The binder covers a largely helical surface of an Hpt domain-containing protein from Oceanobacter, where hydrophobic side chains lie among polar and charged ones. Every structure and outcome here comes from computation, and no affinity has been measured.

Target sequence: MSSPVHFDADSLKLLKDVMEEEFDELIGLFVADSEERLPVMKAALQQQLAGELMSQAHSFKGASGNVCAVTLSEYNRQLEDHLRSASETSQYDWPLLTRLLDEVETEYLAVRRVIDDGL

Starting sequence of the 93-residue minibinder: KKKKKKKKKKKKKKKKKEKFLENKSYPVNDFIKEAKAIKKGDEEDEEELEELLEELEEALEEVGEKGDDEDIKRAIRILGRIIIKIFFIKKKN

Here is the predicted structure of the unmutated complex.
Amino acid sequence: MSSPVHFDADSLKLLKDVMEEEFDELIGLFVADSEERLPVMKAALQQQLAGELMSQAHSFKGASGNVCAVTLSEYNRQLEDHLRSASETSQYDWPLLTRLLDEVETEYLAVRRVIDDGL
Amino acid sequence: KKKKKKKKKKKKKKKKKEKFLENKSYPVNDFIKEAKAIKKGDEEDEEELEELLEELEEALEEVGEKGDDEDIKRAIRILGRIIIKIFFIKKKN
């Protein structure tokens, strides 16, 4: 099984080079933010709070993009887009949304492993 | 002739700035919008964020004028510091 690209390597290298010592702080804040956000997203899904889940996916997409975590950002974009489309008819595919959030969490865990191994 | 030369230089400067802003690995435009939309209860955070946004605008002007590697690196560093500040502000709120 080929692994997906977790980070845009060229952009991440540039970000690391220009941020110098602040790069570790940036990554640490992203990790803390993500680990606070994921339980909120899971709770929102369980309670079928579609607006809250969409808002969280939007923010997670942005945060992921800021640290060049391009696949995590894309998965959050997909989750947000499905919620936005469903909001027009108030007809939500909760099994699909559950699968999409699982993909977000799985990708975050892969991103976290790469961070832990050393960027 | 002078008018035409000044117009061409201004158009070239806008093109360099737009190219930097369109780099999808650094979603600068979306990020600037988010930073400006953040409502802060802390006056010190609001001042610091405004100062960083002013520095970013100045750096983007320099990217448009010269666009060498140092100008680009400075802009990215300021953007990174804005990202850090936004994380802190959101944590408070």

Each variant is compared with its parent, the best design so far, beginning with this one.

What does Y26F+F87I do, in a binder loop and helix 4?

Prediction: The variant ranks far worse, with no reliable pose. The parent's Tyr26 hydrogen-bonds to the backbone of target Ser11, while Phe87 rests on target Leu29, Phe30 and Asp33. Losing either the hydroxyl or the broad ring could be responsible.

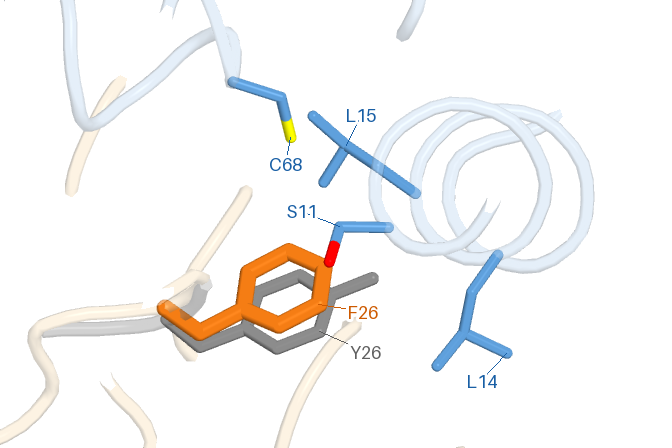
Y26F near target Ser11 and Leu14, with the old side chain gray, the new one orange and target residues blue. Each close-up shows one of several predicted models, with close polar atoms joined by dashes; the discussion ignores those that don't recur across predictions.

How does K73I+R77Y fare in helix 4?

Prediction: Predicted affinity falls sharply, and the pose becomes uncertain. Binder Lys73 lies against target Val18, and Arg77 bonds to the backbone of target Val18 and Met19 and pairs with target Glu22. Tyrosine cannot form that salt bridge, though either mutation may contribute.

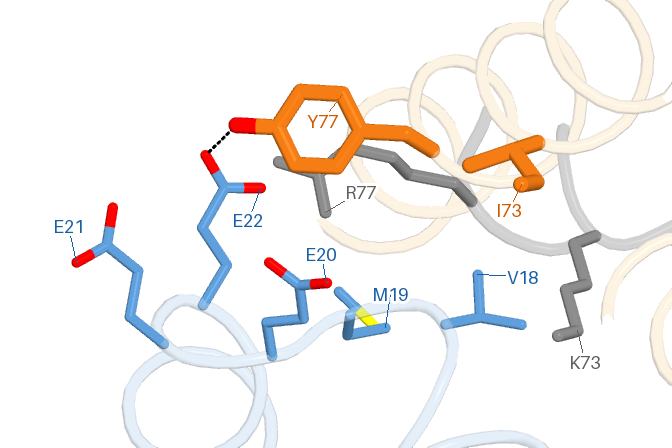
K73I+R77Y beside target Val18, Met19 and Glu22.

What follows from I76P, in the same helix?

Prediction: It is predicted to destabilize the complex severely, leaving no dependable pose. Binder Ile76 covers target Leu14 and Val18. Proline lacks the amide hydrogen a helix needs and probably distorts this contact surface.

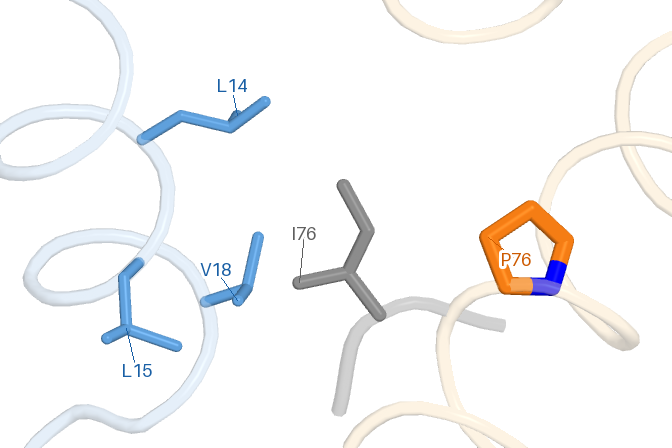
I76P beside target Leu14, Leu15 and Val18.

And K17F, in helix 1?

Prediction: This variant ranks better and becomes the parent. Neither side chain holds a steady target contact, so the effect seems indirect. The pose shifts: binder Phe20 meets target Ser11 and Tyr26 meets target Gly62, while Tyr26 leaves Ser11 and binder Ser25 loses its bond to target Asp8.

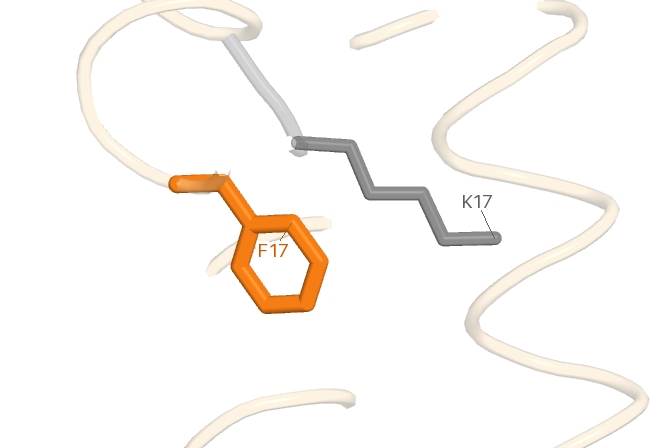
K17F, with no target residue close enough to draw.

How does K24M+I76L+I83M compare?

Prediction: It ranks about the same, so the parent stays. In the loop, Met24 still touches target Asn66, without lysine's hydrogen bond. In helix 4, Leu76 keeps target Leu14 and Val18, and Met83 keeps target Leu26 and Asn66, suggesting some freedom in hydrophobic shape.

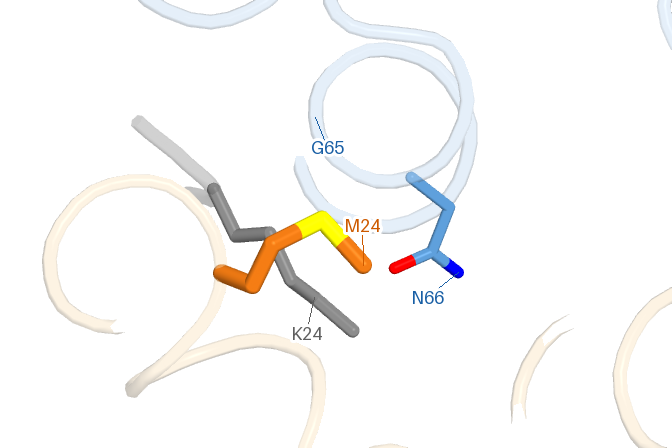
K24M beside target Gly65 and Asn66.

What about S25V+I76T+I83V?

Prediction: The set is predicted to be harmless, though not adopted. Loop residue 25 loses touch with target Lys61, Thr76 adds target Leu15, and Val83 retains isoleucine's partners. Binder Asp30 and Glu34 reach target His58 and Ser59, respectively, so gains may offset losses.

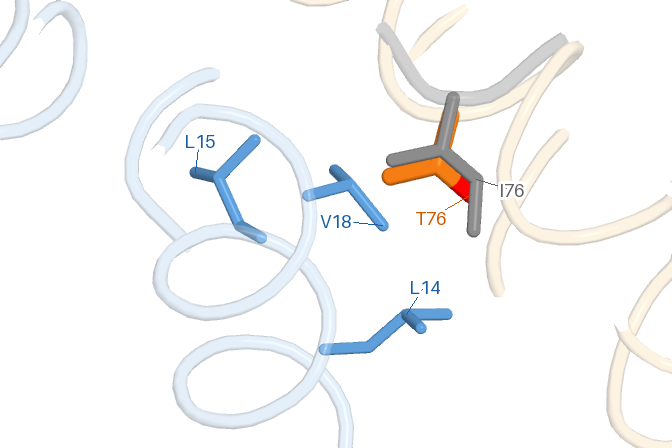
I76T beside target Leu14, Leu15 and Val18.

What does R81N do in helix 4?

Prediction: It is predicted to impair binding. Binder Arg81 only grazes target Met19 and Glu22, and asparagine just brushes Met19. Binder Ile84 gains target Glu22, but Phe20 and Tyr26 lose target Ser11 and Gly62. The shorter, neutral side chain may attract Glu22 less and let the binder shift.

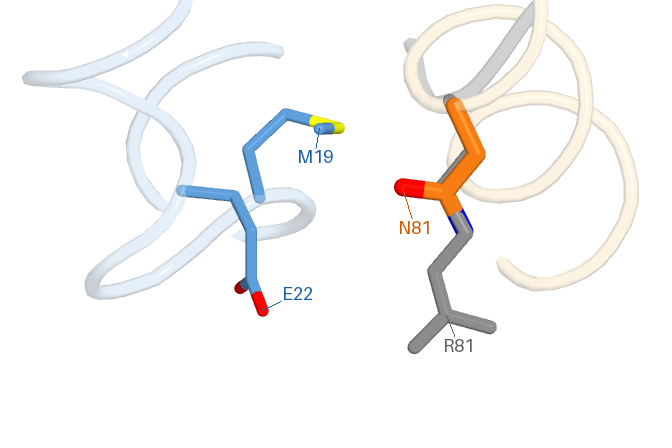
R81N near target Met19 and Glu22.

How does K24Q+G80I rank?

Prediction: It ranks far worse, without a trustworthy pose. Binder Lys24 bonds to target Asn66, but that bond was dispensable in the Met24 variant. Suspicion falls on helix 4, where Gly80 skims target Met19 and isoleucine may not fit.

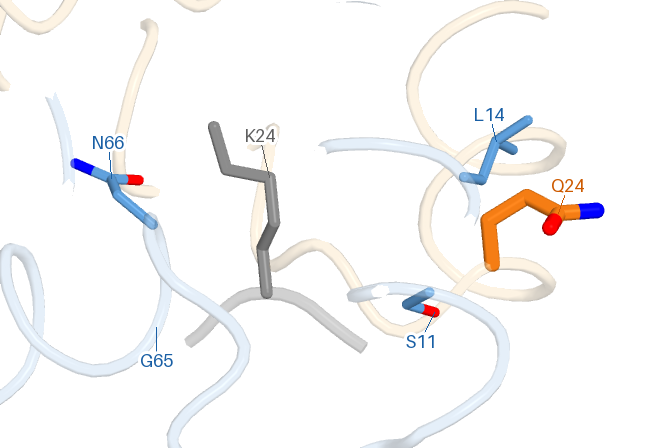
K24Q near target Gly65 and Asn66.

What happens with I84Y?

Prediction: This helix 4 mutation is predicted to be very harmful, and no pose is convincing. Binder Ile84 nestles against target Leu26 and Leu29, where a bulky ring with a polar tip probably fits poorly.

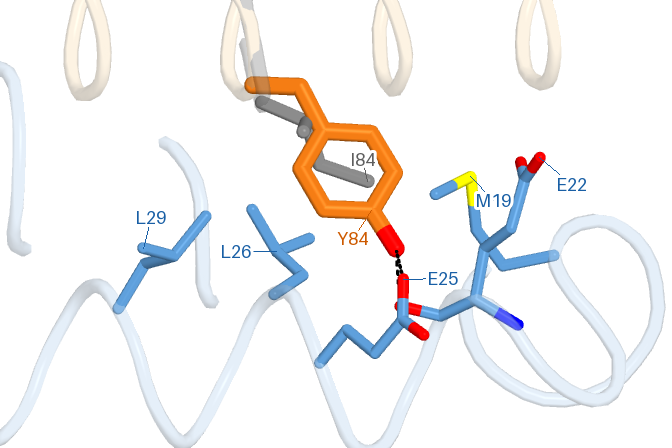
I84Y beside target Leu26 and Leu29.

How does helix 4 take R77K+R81H+F87L?

Prediction: Predicted affinity hardly moves, and the parent remains. Lys77 touches target Val18 without arginine's backbone bond, while His81 hydrogen-bonds to target Glu22. Leu87 keeps target Leu29 and Asp33 but loses Leu26, Phe30 and Ala63, and binder Tyr26 leaves target Gly62. The new bond may compensate.

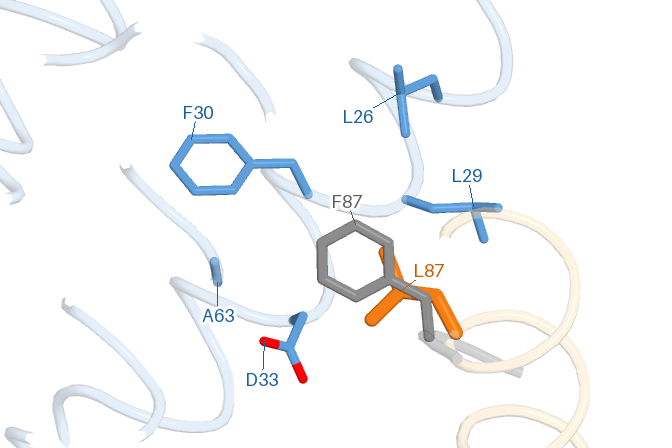
F87L among target Leu26, Leu29, Phe30, Asp33 and Ala63.

What comes of F20R+Y26F+K73L?

Prediction: The complex is predicted to be greatly destabilized, its pose unresolved. The parent's Phe20 covers target Ser11, Leu14 and Leu15, Tyr26 meets target Gly62, and Lys73 meets target Val18. Arginine may suit the leucines poorly, but positions 26 and 73 also changed in earlier steep declines.

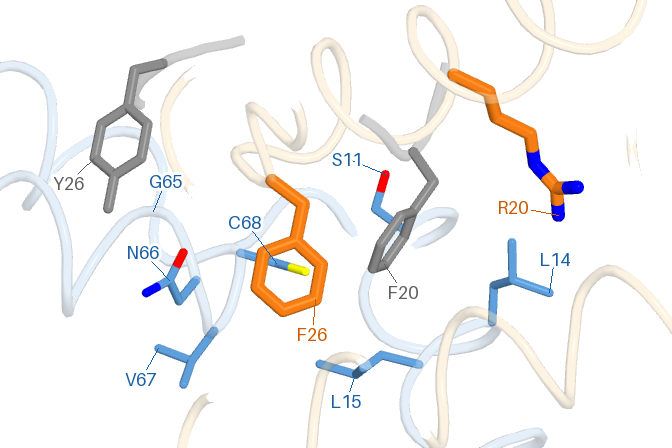
F20R+Y26F near target Ser11, Leu14, Leu15 and Asn66.

And I84V+K91L, toward the end of helix 4?

Prediction: This pair ranks far worse and yields no credible pose. Valine may be too short to replace Ile84 against target Leu26 and Leu29. Binder Lys91 only skims target Ala32 and Glu36, though losing its charge could also matter.

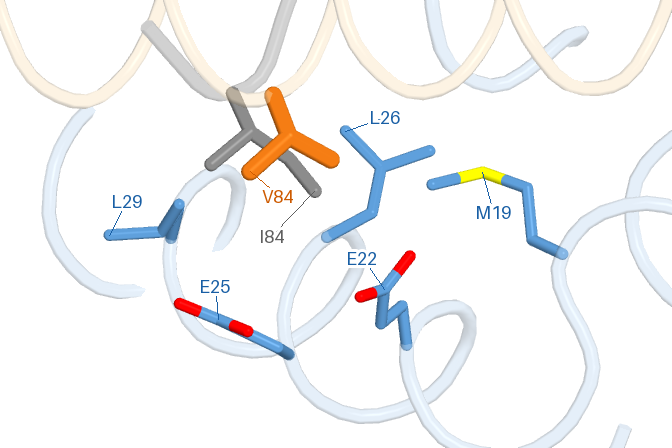
I84V beside target Leu26 and Leu29.

What is the effect of I76H+R81N?

Prediction: Predicted affinity drops steeply, with no settled pose. R81N, near target Met19 and Glu22, already ranks worse alone. The further decline suggests that histidine's polar ring suits target Leu14 and Val18 less well than Ile76 does.

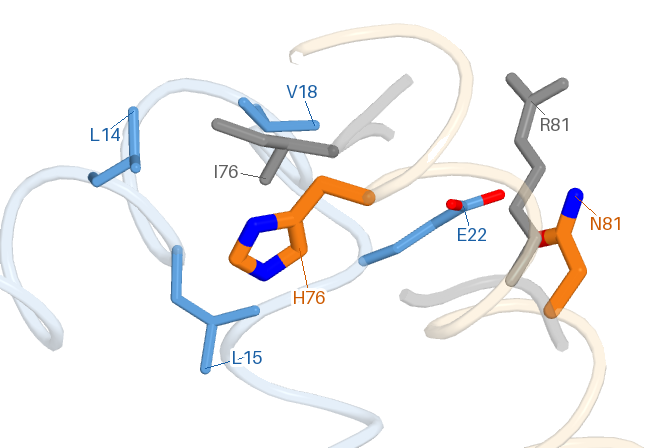
I76H+R81N near target Leu14, Val18 and Glu22.

How does E34L+I76G+G80S fare, across helices 2 and 4?

Prediction: It is predicted to impair binding greatly, and the pose is undetermined. Gly76 removes the side chain covering target Leu14 and Val18 and may loosen the helix. The other mutations alter faint contacts with target His58 and Met19, and the effects cannot be separated.

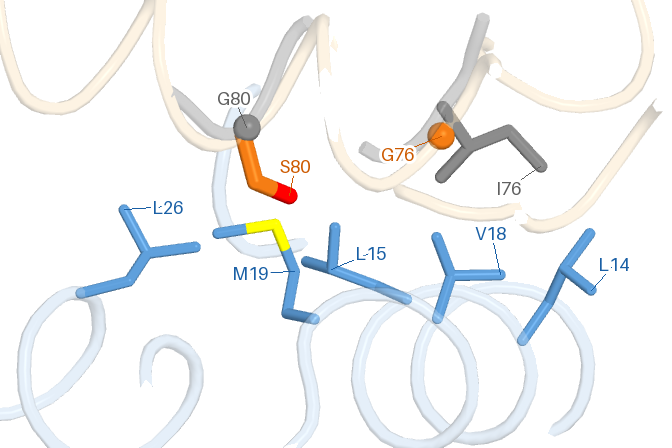
I76G+G80S near target Leu14, Val18 and Met19.

What does L21G+P27D do in the binder's loop?

Prediction: It is predicted to improve binding and becomes the parent. Neither old residue contacts the target steadily, nor does Asp27, and Gly21 only brushes target Gly65. Added flexibility may let their neighbors settle: binder Asn23 now hydrogen-bonds to target Ser73, and Tyr26 to target Asn66.

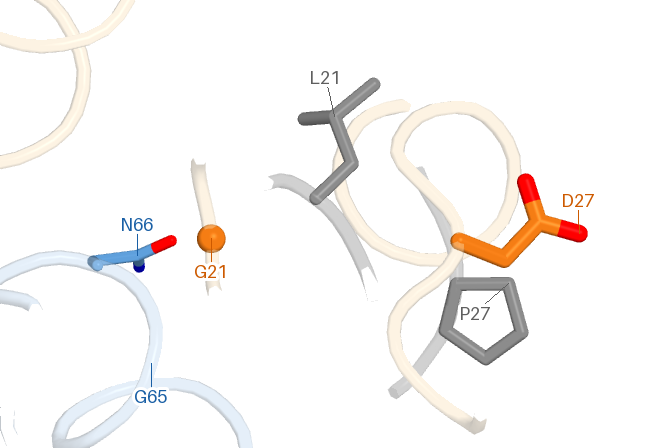
L21G+P27D near target Gly65 and Asn66.

How does G21L+I84L compare?

Prediction: The variant ranks worse. Restoring Leu21 accompanies loss of binder Asn23's bond to target Ser73, and binder Phe20 trades target Leu15 for Leu14. Leu84 keeps target Leu26, leaves Leu29 and meets Met19, Glu22 and Glu25. Either rearrangement could explain the decline.

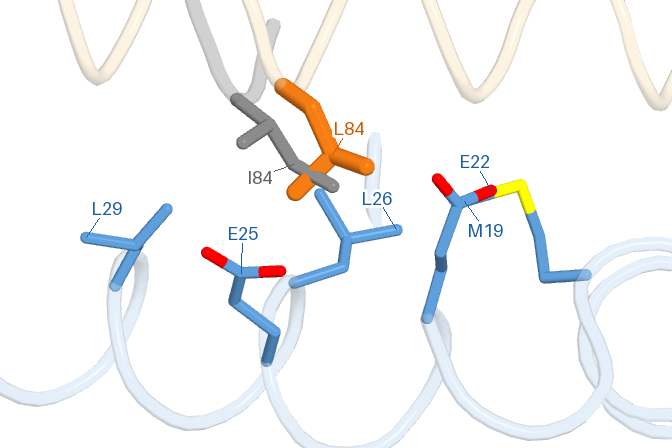
I84L among target Met19, Glu22, Glu25, Leu26 and Leu29.

What about N23E+D71A+G80M?

Prediction: These mutations are predicted to be very harmful, leaving the pose in doubt. Glu23 replaces the asparagine bonded to target Ser73, while binder Asp71 has no steady partner. Methionine may crowd target Met19 and Leu26, which Gly80 barely reaches.

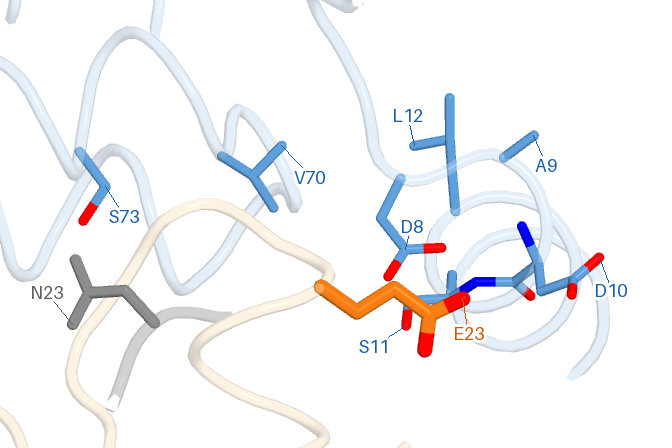
N23E near target Asp8, Val70 and Ser73.

What follows from E22D+E34A+I76V?

Prediction: Predicted affinity falls a long way, and no pose is secure. Binder Glu22 only grazes target Val70, and Ile76 covers target Leu14, Leu15 and Val18. Since similarly sized threonine was tolerated at 76, losing binder Glu34's hydrogen bond to target His58 is a plausible cause.

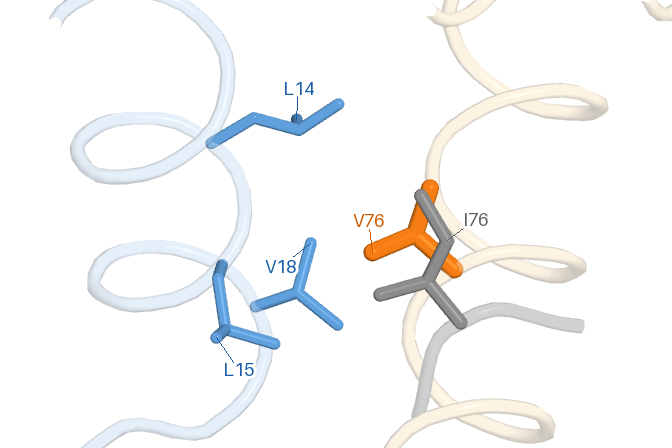
I76V beside target Leu14, Leu15 and Val18.

How does K40E+R77K+F88K rank?

Prediction: It ranks better and is carried forward. In helix 4, Lys88 still touches target Leu29 and forms a salt bridge with target Glu25, which phenylalanine only leaned on. Lys77 keeps target Val18 without the backbone bond, and loop residue 40 makes no steady contact. Binder Ser25 gains target Ser73 and Glu74 as Asn23 loses its bond. The charge pair may help, but no variant isolates it.

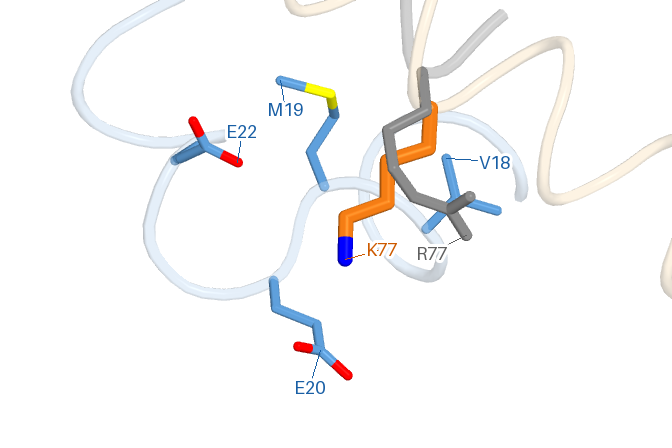
R77K near target Val18, Met19 and Glu22.

The best design carries K17F+L21G+P27D+K40E+R77K+F88K and ranks far better than the start, with a confidently predicted interface.

Final sequence: KKKKKKKKKKKKKKKKFEKFGENKSYDVNDFIKEAKAIKEGDEEDEEELEELLEELEEALEEVGEKGDDEDIKRAIKILGRIIIKIFKIKKKN

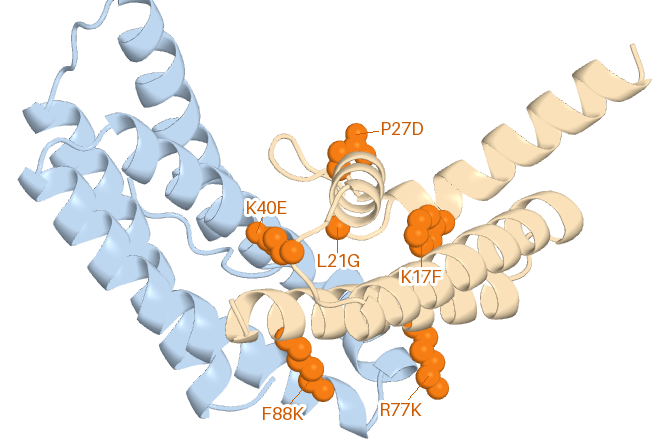
The final complex, target pale blue and binder pale orange, with side chains that differ from the start as orange spheres.

The predictions favor a hydrophobic face on binder helix 4: Ile76 on target Leu14 and Val18, Ile83 and Ile84 on target Leu26, and Phe87 across target Leu29 and Phe30. Within combinations, 76 accepts leucine or threonine, 83 methionine or valine, and 87 leucine. At the edges, long basic side chains are favored: Lys73 and Lys77 lie along target Val18, while Arg81 and Lys88 pair with target Glu22 and Glu25.

Elsewhere, the predictions favor Phe17, apparently acting indirectly, and a loop with Gly21 and Asp27 that presents Phe20 to target Leu15, Ser25 to target Glu74 and Tyr26's hydroxyl to target Asn66. Glu34 adds a hydrogen bond to target His58.

They most clearly disfavor proline at 76, asparagine at 81 and tyrosine at 84. Every variant that enlarges Gly80 or replaces Tyr26, Glu34, Lys73 or Ile84 also ranks worse, although accompanying mutations leave most individual causes uncertain.